The target was a CheW-like domain-containing protein.

Target sequence: MKNYIVLGLNGEKYALSISEIQEIIKVQPITEVPCDKPFVKGVINLRGRIVPVIGLSARFGAEEAEQGPSARIVIVSSEADDIGIGVDSVDQVASFDEILPPAADNSAVASRDYLAGIGKLGDRLVSILDLKAVLGLRGEL

Starting nanobody, numbered sequentially along the chain: QVQLQESGGGLVQPGGSLRLSCAASGTSVGFKFGGWYRQAPGKERELVASIYGRSLIEYAESVEGRFTISRDNVKNTLYLQMNSLKPEDTAMYYCRDFETDSWGQGTQVTVSS

Predicted complex (target, then binder):
Amino acid sequence: MKNYIVLGLNGEKYALSISEIQEIIKVQPITEVPCDKPFVKGVINLRGRIVPVIGLSARFGAEEAEQGPSARIVIVSSEADDIGIGVDSVDQVASFDEILPPAADNSAVASRDYLAGIGKLGDRLVSILDLKAVLGLRGEL
Amino acid sequence: QVQLQESGGGLVQPGGSLRLSCAASGTSVGFKFGGWYRQAPGKERELVASIYGRSLIEYAESVEGRFTISRDNVKNTLYLQMNSLKPEDTAMYYCRDFETDSWGQGTQVTVSS
Repeated sequence: MKNYIVLGLNGEKYALSISEIQEIIKVQPITEVPCDKPFVKGVINLRGRIVPVIGLSARFGAEEAEQGPSARIVIVSSEADDIGIGVDSVDQVASFDEILPPAADNSAVASRDYLAGIGKLGDRLVSILDLKAVLGLRGEL
Repeated sequence: QVQLQESGGGLVQPGGSLRLSCAASGTSVGFKFGGWYRQAPGKERELVASIYGRSLIEYAESVEGRFTISRDNVKNTLYLQMNSLKPEDTAMYYCRDFETDSWGQGTQVTVSS
């Protein structure tokens, strides 16, 4: 049984497997850095380590919402280093009743290419992110 | 398999304190992501305190400043220190490990004069 963290983004709900998450932190100041990827917001200093942070809305090609008090950074591990994912909120821990194949119609923002599946939670559907696709790790780095 | 066992509940007067413990067996993962829930009679189970990795700790507004969650990775134990207890804190308290989705059986906390 896999548990997921449900994340808020532009009024939509997305999920990541909790097994892919190292920690979740409150938003801290992000130092902008030169980068050829528009979805990279910059870096943070996490207990002495430099961690790049991406904006999830920008990764999907959308505008980033104003950061509210619920905004968080979800720290995940890539092949070489940790990466932070900026989200509007972290809502709940969920165990989905059923996981369906991804479909383009389940999100107003995210392309099907960024989805690993669709989680069913009661009468609601929650888009499950494909972390490798989101981070651009399919032969890109 | 992960098995969780709460202890430390009981009857206490308003303004008193209790410390709940949640011991895990069958895993070396010491509540990396975990939390405490409570359920009062006739109410939904609610999250009151949670830990998300090394640094993020969240509290429900109703308990912030009075409750403190902590863990001991060596003993594989999650704690909830409850101070300045109020009658509305009366509930069955449950621990949960979020990675394994394991729950304890609960420990009763009753605050009454």

Nothing was measured at the bench: all structures and effects on binding were computed predictions.

As a variant of the starting design, Phe98→Trp was predicted to bind about equally well. In the binder's CDR3 loop, Phe98 made a backbone hydrogen bond to target Asn3 and rested against target Val93. Tryptophan kept both contacts, and its larger ring found no new partner, while binder Phe33 lost contact with target Glu23. The starting design remained the best design so far.

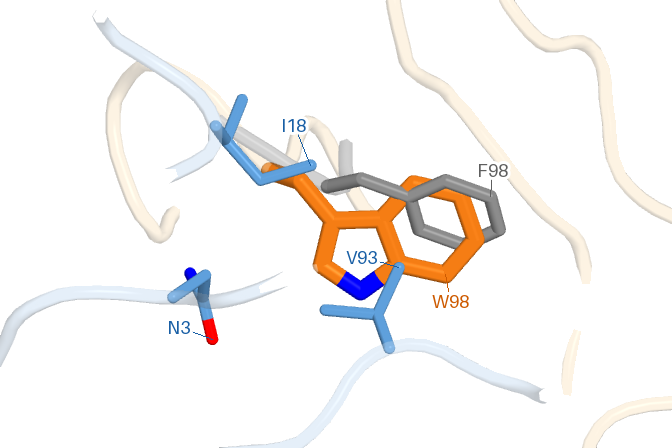
Phe98→Trp, with the old side chain in gray, the new one in orange, and target Asn3, Ile18 and Val93 in blue. Throughout, dashed lines are the polar contacts of just the one model drawn; the description keeps to bonds found in a majority of the models.

With Arg54→Glu in place, the binder was predicted to outperform the starting design. Arg54, in CDR2, had lain against target Arg47, bringing two positive charges close together. Glutamate stayed in contact with that arginine and also reached target Glu23. No salt bridge appeared, so relief of charge repulsion was the likeliest source of the gain. This variant became the best design so far.

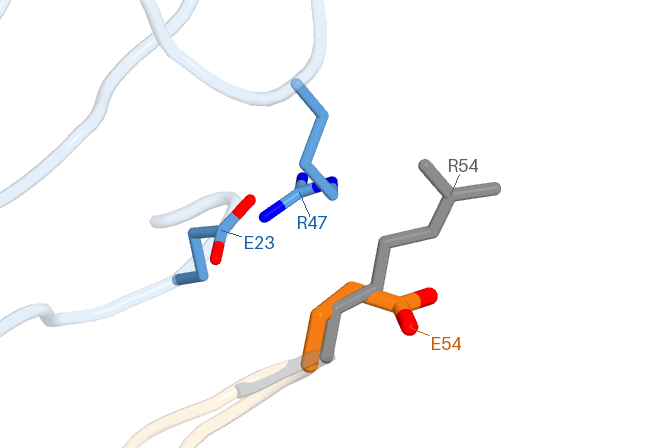
Arg54→Glu beside target Glu23 and Arg47.

Glu58→Tyr was checked in silico and looked like a large downgrade. Glu58, in CDR2, had formed a salt bridge with target Arg72, whereas the tyrosine variant could not be placed reliably on the target. A bulky, neutral ring cannot replace a carboxylate in an ion pair, which suggested that the bridge helped anchor the binder. Glu58 was retained.

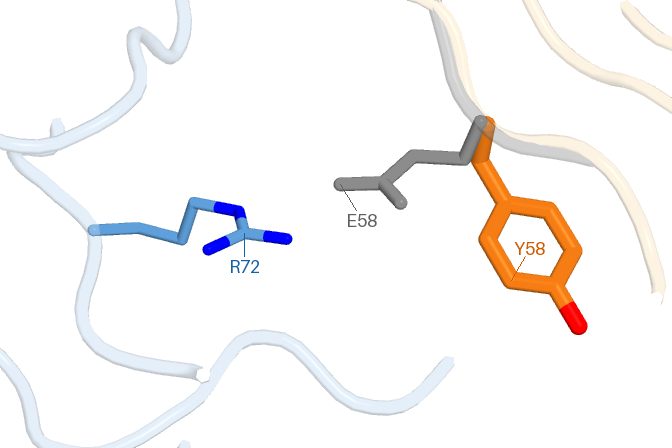
Glu58→Tyr laid onto the earlier design's pose, with target Arg72.

The next variant combined Lys32→Ser + Tyr52→Met + Leu56→Asp, and the computed verdict was strongly destabilizing for binding. Lys32, in CDR1, had touched target Gln22 and hydrogen-bonded to its backbone. In CDR2, Tyr52 had sat against target Ile5 and Ile24, and Leu56 against target Ile24 and Lys26. No dependable binding geometry emerged for the variant. Serine may have been too short for the hydrogen bond, methionine lacked the flat ring, and aspartate put a charge beside a nonpolar side chain. The blame could not be divided among the three, and none was kept.

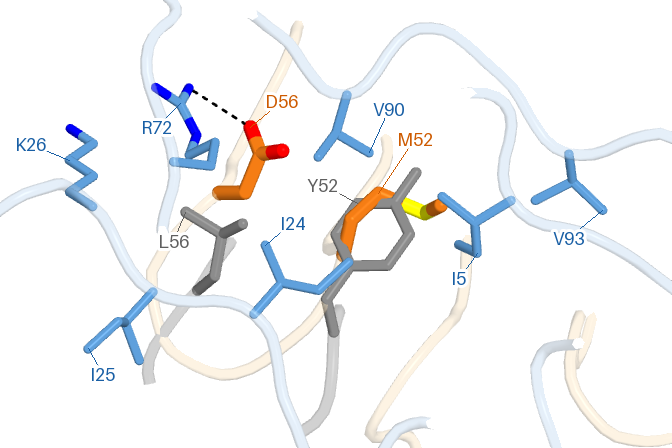
Tyr52→Met + Leu56→Asp among target residues including Ile5, Ile24, Ile25 and Lys26.

Phe98→Trp came up again, now alongside binder Glu54, and its predicted binding outlook was neutral. Both rings allowed the backbone hydrogen bond to target Asn3 and touched target Val93, but tryptophan gave up a contact with target Ile18. Elsewhere, binder Leu47 met target Gln92 and binder Ser55 gained a hydrogen bond to target Glu23, while binder Lys32 lost its bond to the backbone of target Gln22. These shifts may have offset one another, and the change was not carried forward.

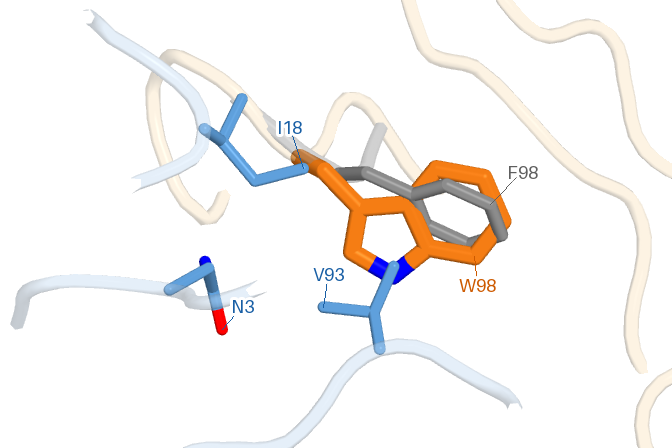
Phe98→Trp near target Asn3, Ile18 and Val93.

As a variant of the best design so far, Glu99→Asn was a weaker predicted binder. Glu99, in CDR3, had only grazed target Ile18, yet with asparagine the binder's placement became uncertain. The change shortened the side chain and removed a negative charge, but so faint a contact did not explain the loss. Glu99 stayed.

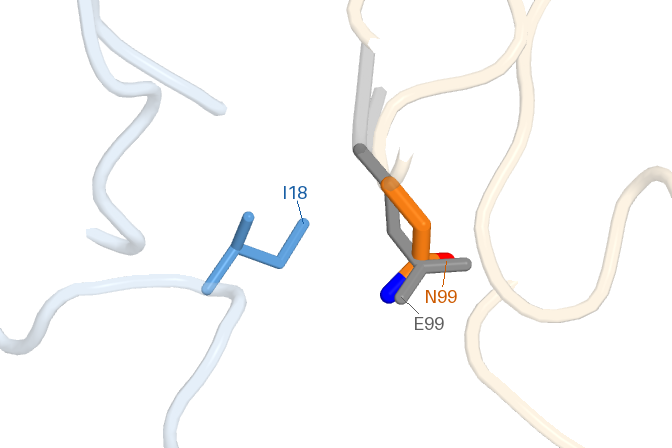
Glu99→Asn next to target Ile18.

With Tyr52→Leu in place, the modelled binder fell far short of the best design so far. The CDR2 tyrosine had lain against target Ile5 and Ile24, and leucine gave no trustworthy complex. Leucine is nonpolar too, so hydrophobicity alone seemed insufficient, and the two isoleucines probably favored a broad aromatic face. That reading also fitted the earlier variant with methionine here. The change was discarded.

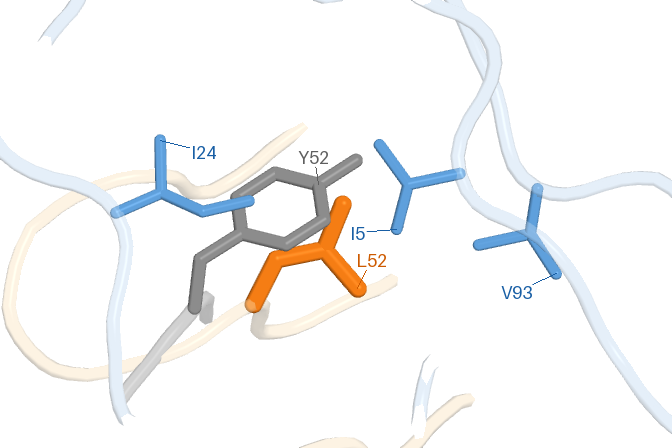
Tyr52→Leu with target Ile5, Ile24 and Val93.

Checked computationally, Arg96→Lys looked like a downgrade. Arg96, in CDR3, had made only glancing contact with target Asn3, Val93 and Ser95, and the lysine variant had no well-defined position on the target. Both side chains are positive, so keeping the charge was apparently not enough. The marginal contacts offered no clearer explanation, and lysine was not adopted.

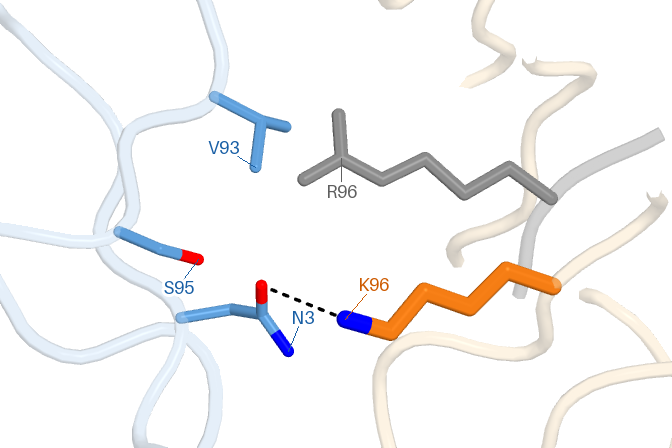
Arg96→Lys near target Asn3, Val93 and Ser95.

For Leu56→Trp, the predicted verdict was strongly destabilizing for binding. Leu56, in CDR2, had fitted against target Ile24 and Lys26, whose long aliphatic stem can serve as a nonpolar surface. With tryptophan, the complex could not be modelled with confidence. The indole was plausibly too large for a site that accommodated a compact, branched side chain. Leu56 was kept.

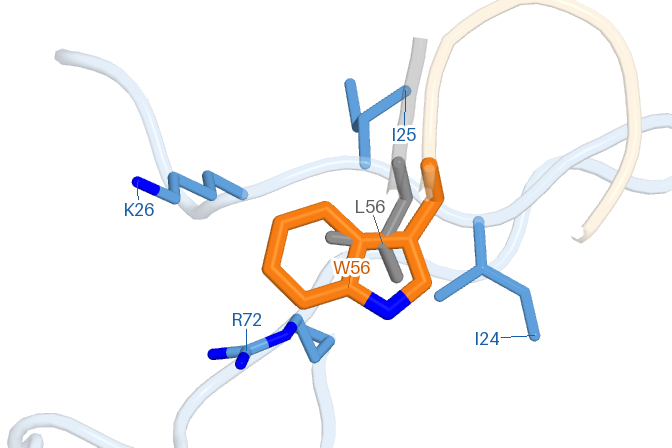
Leu56→Trp beside target Ile24, Ile25, Lys26 and Arg72.

Asp101→Glu had a negative predicted binding outlook. Asp101, in CDR3, had touched target Met1 and Asn3 and hydrogen-bonded to target Asn3 and Ser95. Glutamate, one methylene longer, still touched target Met1 but bonded instead to the target backbone at Met1 and Lys2. Binder Tyr52 also picked up a contact with target Val93. Since the charge was unchanged, reach seemed to matter: bonds to the possibly mobile end of the target chain may have been worth less than those they replaced. Aspartate was retained.

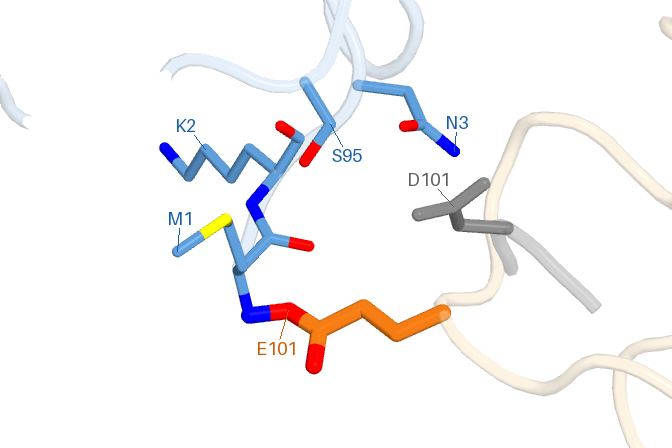
Asp101→Glu with target Met1, Lys2, Asn3 and Ser95.

As a variant of the best design so far, Lys32→Arg + Arg96→Thr + Phe98→Trp was predicted to be a much stronger binder. In CDR1, Lys32 had hydrogen-bonded to the target backbone at Gln22. Arginine kept that bond and added one to the backbone of target Ile21, as suits a guanidinium group able to donate to neighboring carbonyls. In CDR3, Thr96 made no persistent contact where arginine had skimmed the target. Trp98 preserved the backbone hydrogen bond to target Asn3 and the contacts with target Ile18 and Val93, and now also leaned on Asn3.

Elsewhere, binder Tyr52 gained a backbone-to-backbone hydrogen bond with target Ile24, in a strand, while binder Phe33 lost contact with target Glu23 and binder Asp101 stopped packing against target Asn3. Better engagement of the target's backbone was a plausible reason for the gain, but no single change could be credited. All three were carried forward in the new best design so far.

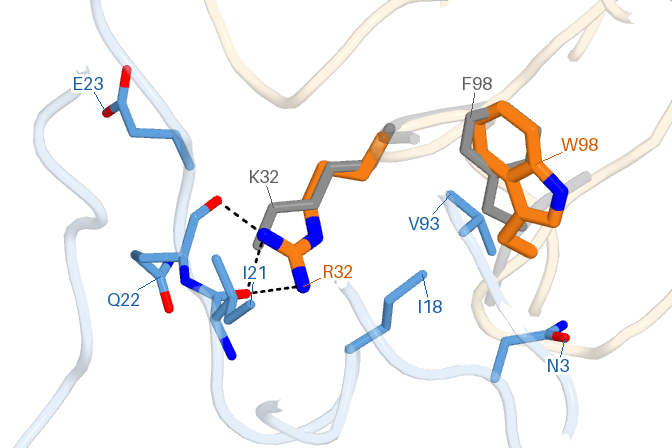
Phe98→Trp + Lys32→Arg with target Asn3, Ile18, Ile21, Gln22, Glu23 and Val93.

With Ser55→Tyr in place, the binder was predicted to underperform the best design so far. Ser55, in CDR2, had been just within reach of target Glu23. Tyrosine settled against target Arg47, and binder Glu54 lost its own contact with that residue. The ring appeared to have displaced an acidic neighbor better matched to the arginine, so the new contact came at a cost. Serine stayed.

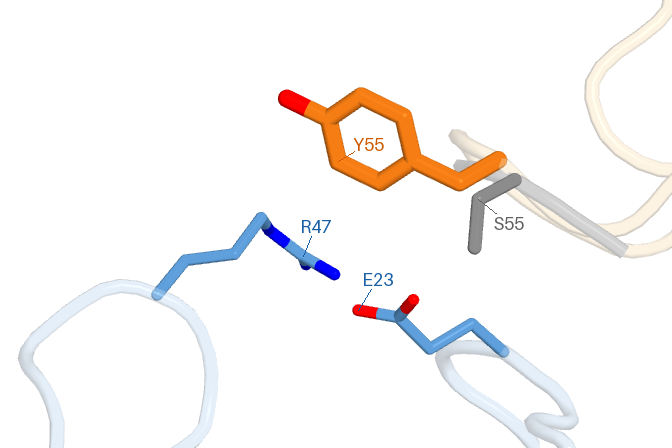
Ser55→Tyr beside target Glu23 and Arg47.

Phe33→Leu, checked in silico, looked like an upgrade. Phe33, in CDR1, had contacted target Ile18, Ile21 and Gln22. Leucine kept the two isoleucines and let go of the glutamine, while binder Trp98 ceased to lean on target Asn3. A smaller aliphatic side chain may have fitted this nonpolar patch more comfortably, although the contacts alone did not account for the gain. This variant became the best design so far.

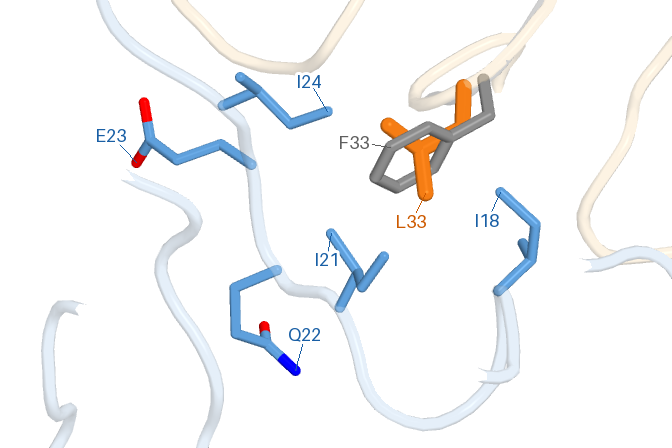
Phe33→Leu among target residues including Ile18, Ile21 and Gln22.

The next change was Gly30→Asn, and the computed verdict was neutral for binding. Neither residue held a lasting contact with the target from this CDR1 position. The loop seemed to tolerate a side chain in place of flexible glycine without gaining anything from it, and the change was not kept.

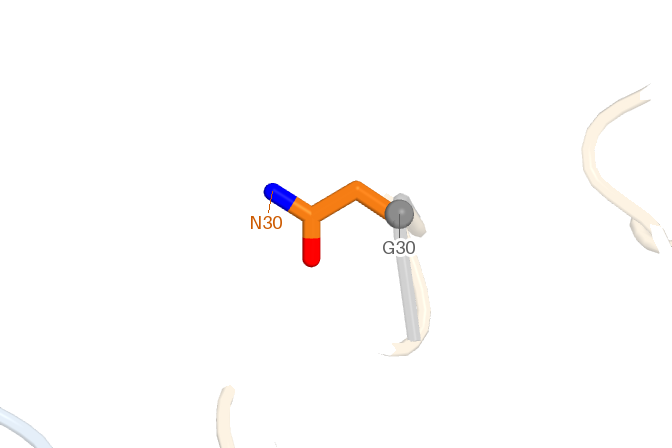
Gly30→Asn, with no target residue close enough to be drawn.

For Ser55→Thr, the predicted binding outlook was neutral. In this design, the CDR2 serine brushed target Glu23 and Ile25, and threonine brushed only Ile25. Set beside the tyrosine result, this suggested that the position accepted a small hydroxyl-bearing residue more readily than a large ring. The best design so far was unchanged.

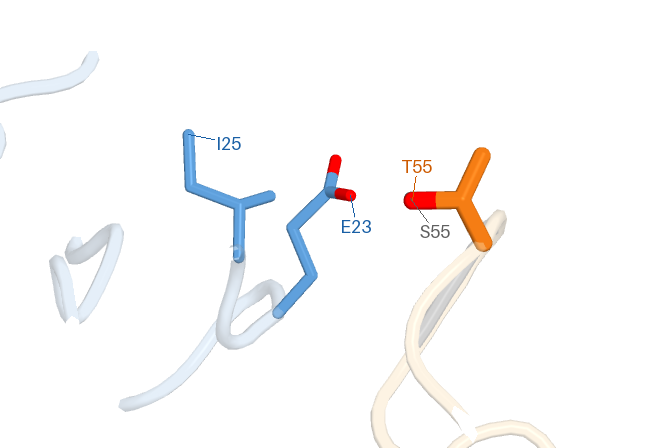
Ser55→Thr near target Glu23 and Ile25.

As a variant of the best design so far, the reversion Trp98→Phe was a weaker predicted binder. Both CDR3 residues made the backbone hydrogen bond to target Asn3 and lay against target Ile18 and Val93, so the contacts did not explain the difference. This variant isolated a benefit from tryptophan, even though the two rings had been interchangeable earlier. Its value therefore seemed to depend on one or more of the intervening changes at binder positions 32, 33 and 96. Trp98 was retained.

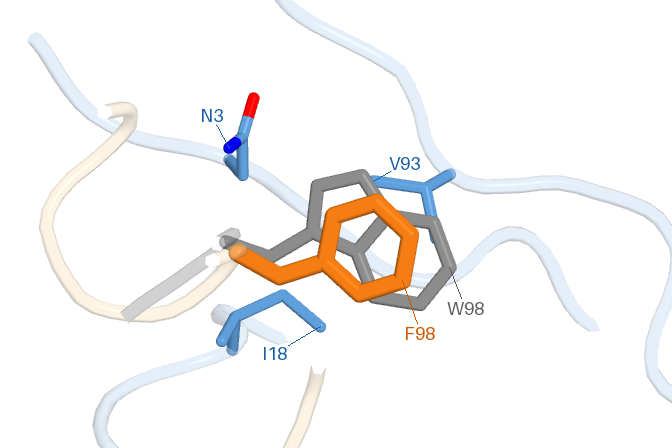
Trp98→Phe with target Asn3, Ile18 and Val93.

With Gly30→Asn + Gly34→Ala + Glu99→Asn in place, the modelled binder roughly matched the best design so far. The two CDR1 positions had no consistent target contact before or after. In CDR3, Glu99 had grazed target Ile18, and asparagine lightly touched target Ile18 and Ser19. Glu99→Asn had been unfavorable alone in an earlier design, and either the newer background or the accompanying changes could have cushioned it here. None of the three was carried forward.

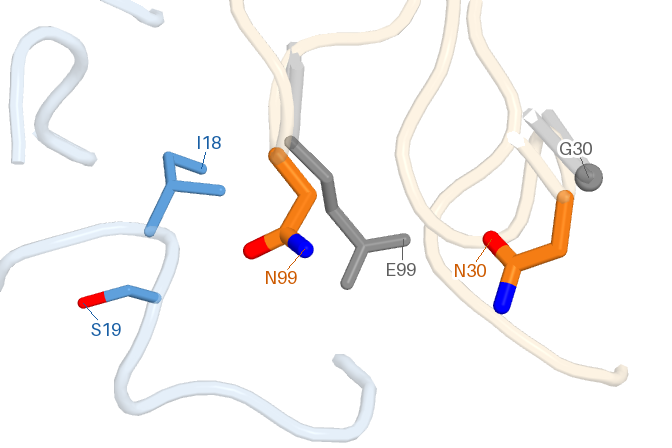
Glu99→Asn + Gly30→Asn with target Ile18 and Ser19.

Ser28→Thr was checked computationally and looked like a wash. This CDR1 position made no sustained contact with either side chain, so the added methyl group presumably had nothing on the target to engage. Serine was left in place.

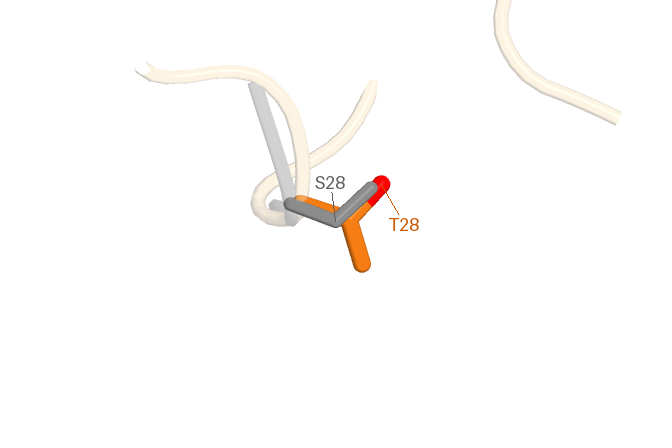
Ser28→Thr, with no target residue near enough to be shown.

The best design overall carried Lys32→Arg + Phe33→Leu + Arg54→Glu + Arg96→Thr + Phe98→Trp. It was predicted to bind far better than the starting nanobody, and its interface was modelled with confidence.

Final sequence: QVQLQESGGGLVQPGGSLRLSCAASGTSVGFRLGGWYRQAPGKERELVASIYGESLIEYAESVEGRFTISRDNVKNTLYLQMNSLKPEDTAMYYCTDWETDSWGQGTQVTVSS

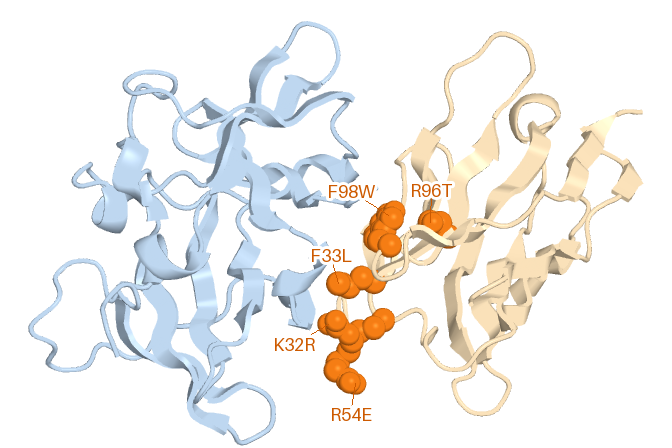
The whole final complex, with the target in pale blue, the binder in pale orange, and the side chains that differ from the start as orange spheres.

Taken together, the predictions favored a binder that covered the target's nonpolar patches with closely fitting side chains and hydrogen-bonded to the backbone alongside them. In CDR1, that meant Arg32 reaching the target backbone at Ile21 and Gln22, although this arginine was never tested alone, and leucine in preference to phenylalanine at position 33, against target Ile18 and Ile21. In CDR2, it meant aromatic Tyr52 on target Ile24 and medium-sized, nonpolar Leu56 across target Ile24, Ile25 and Lys26. Acidic residues were favored opposite the target's arginines, with binder Glu54 beside Arg47 and binder Glu58 in a salt bridge with Arg72. In CDR3, the predictions favored short, acidic Asp101 bonded to target Asn3 and, once the other changes were present, Trp98 against target Ile18 and Val93.

The predictions disfavored a positive charge at binder position 54, tyrosine in place of the acid at 58, loss of the ring at 52, bulky aromatics at 55 or 56, lysine at 96 and a longer acid at 101. Asparagine at 99 was at best neutral, and the modest changes tried at binder positions 28, 30 and 34, which did not engage the target, offered no predicted benefit.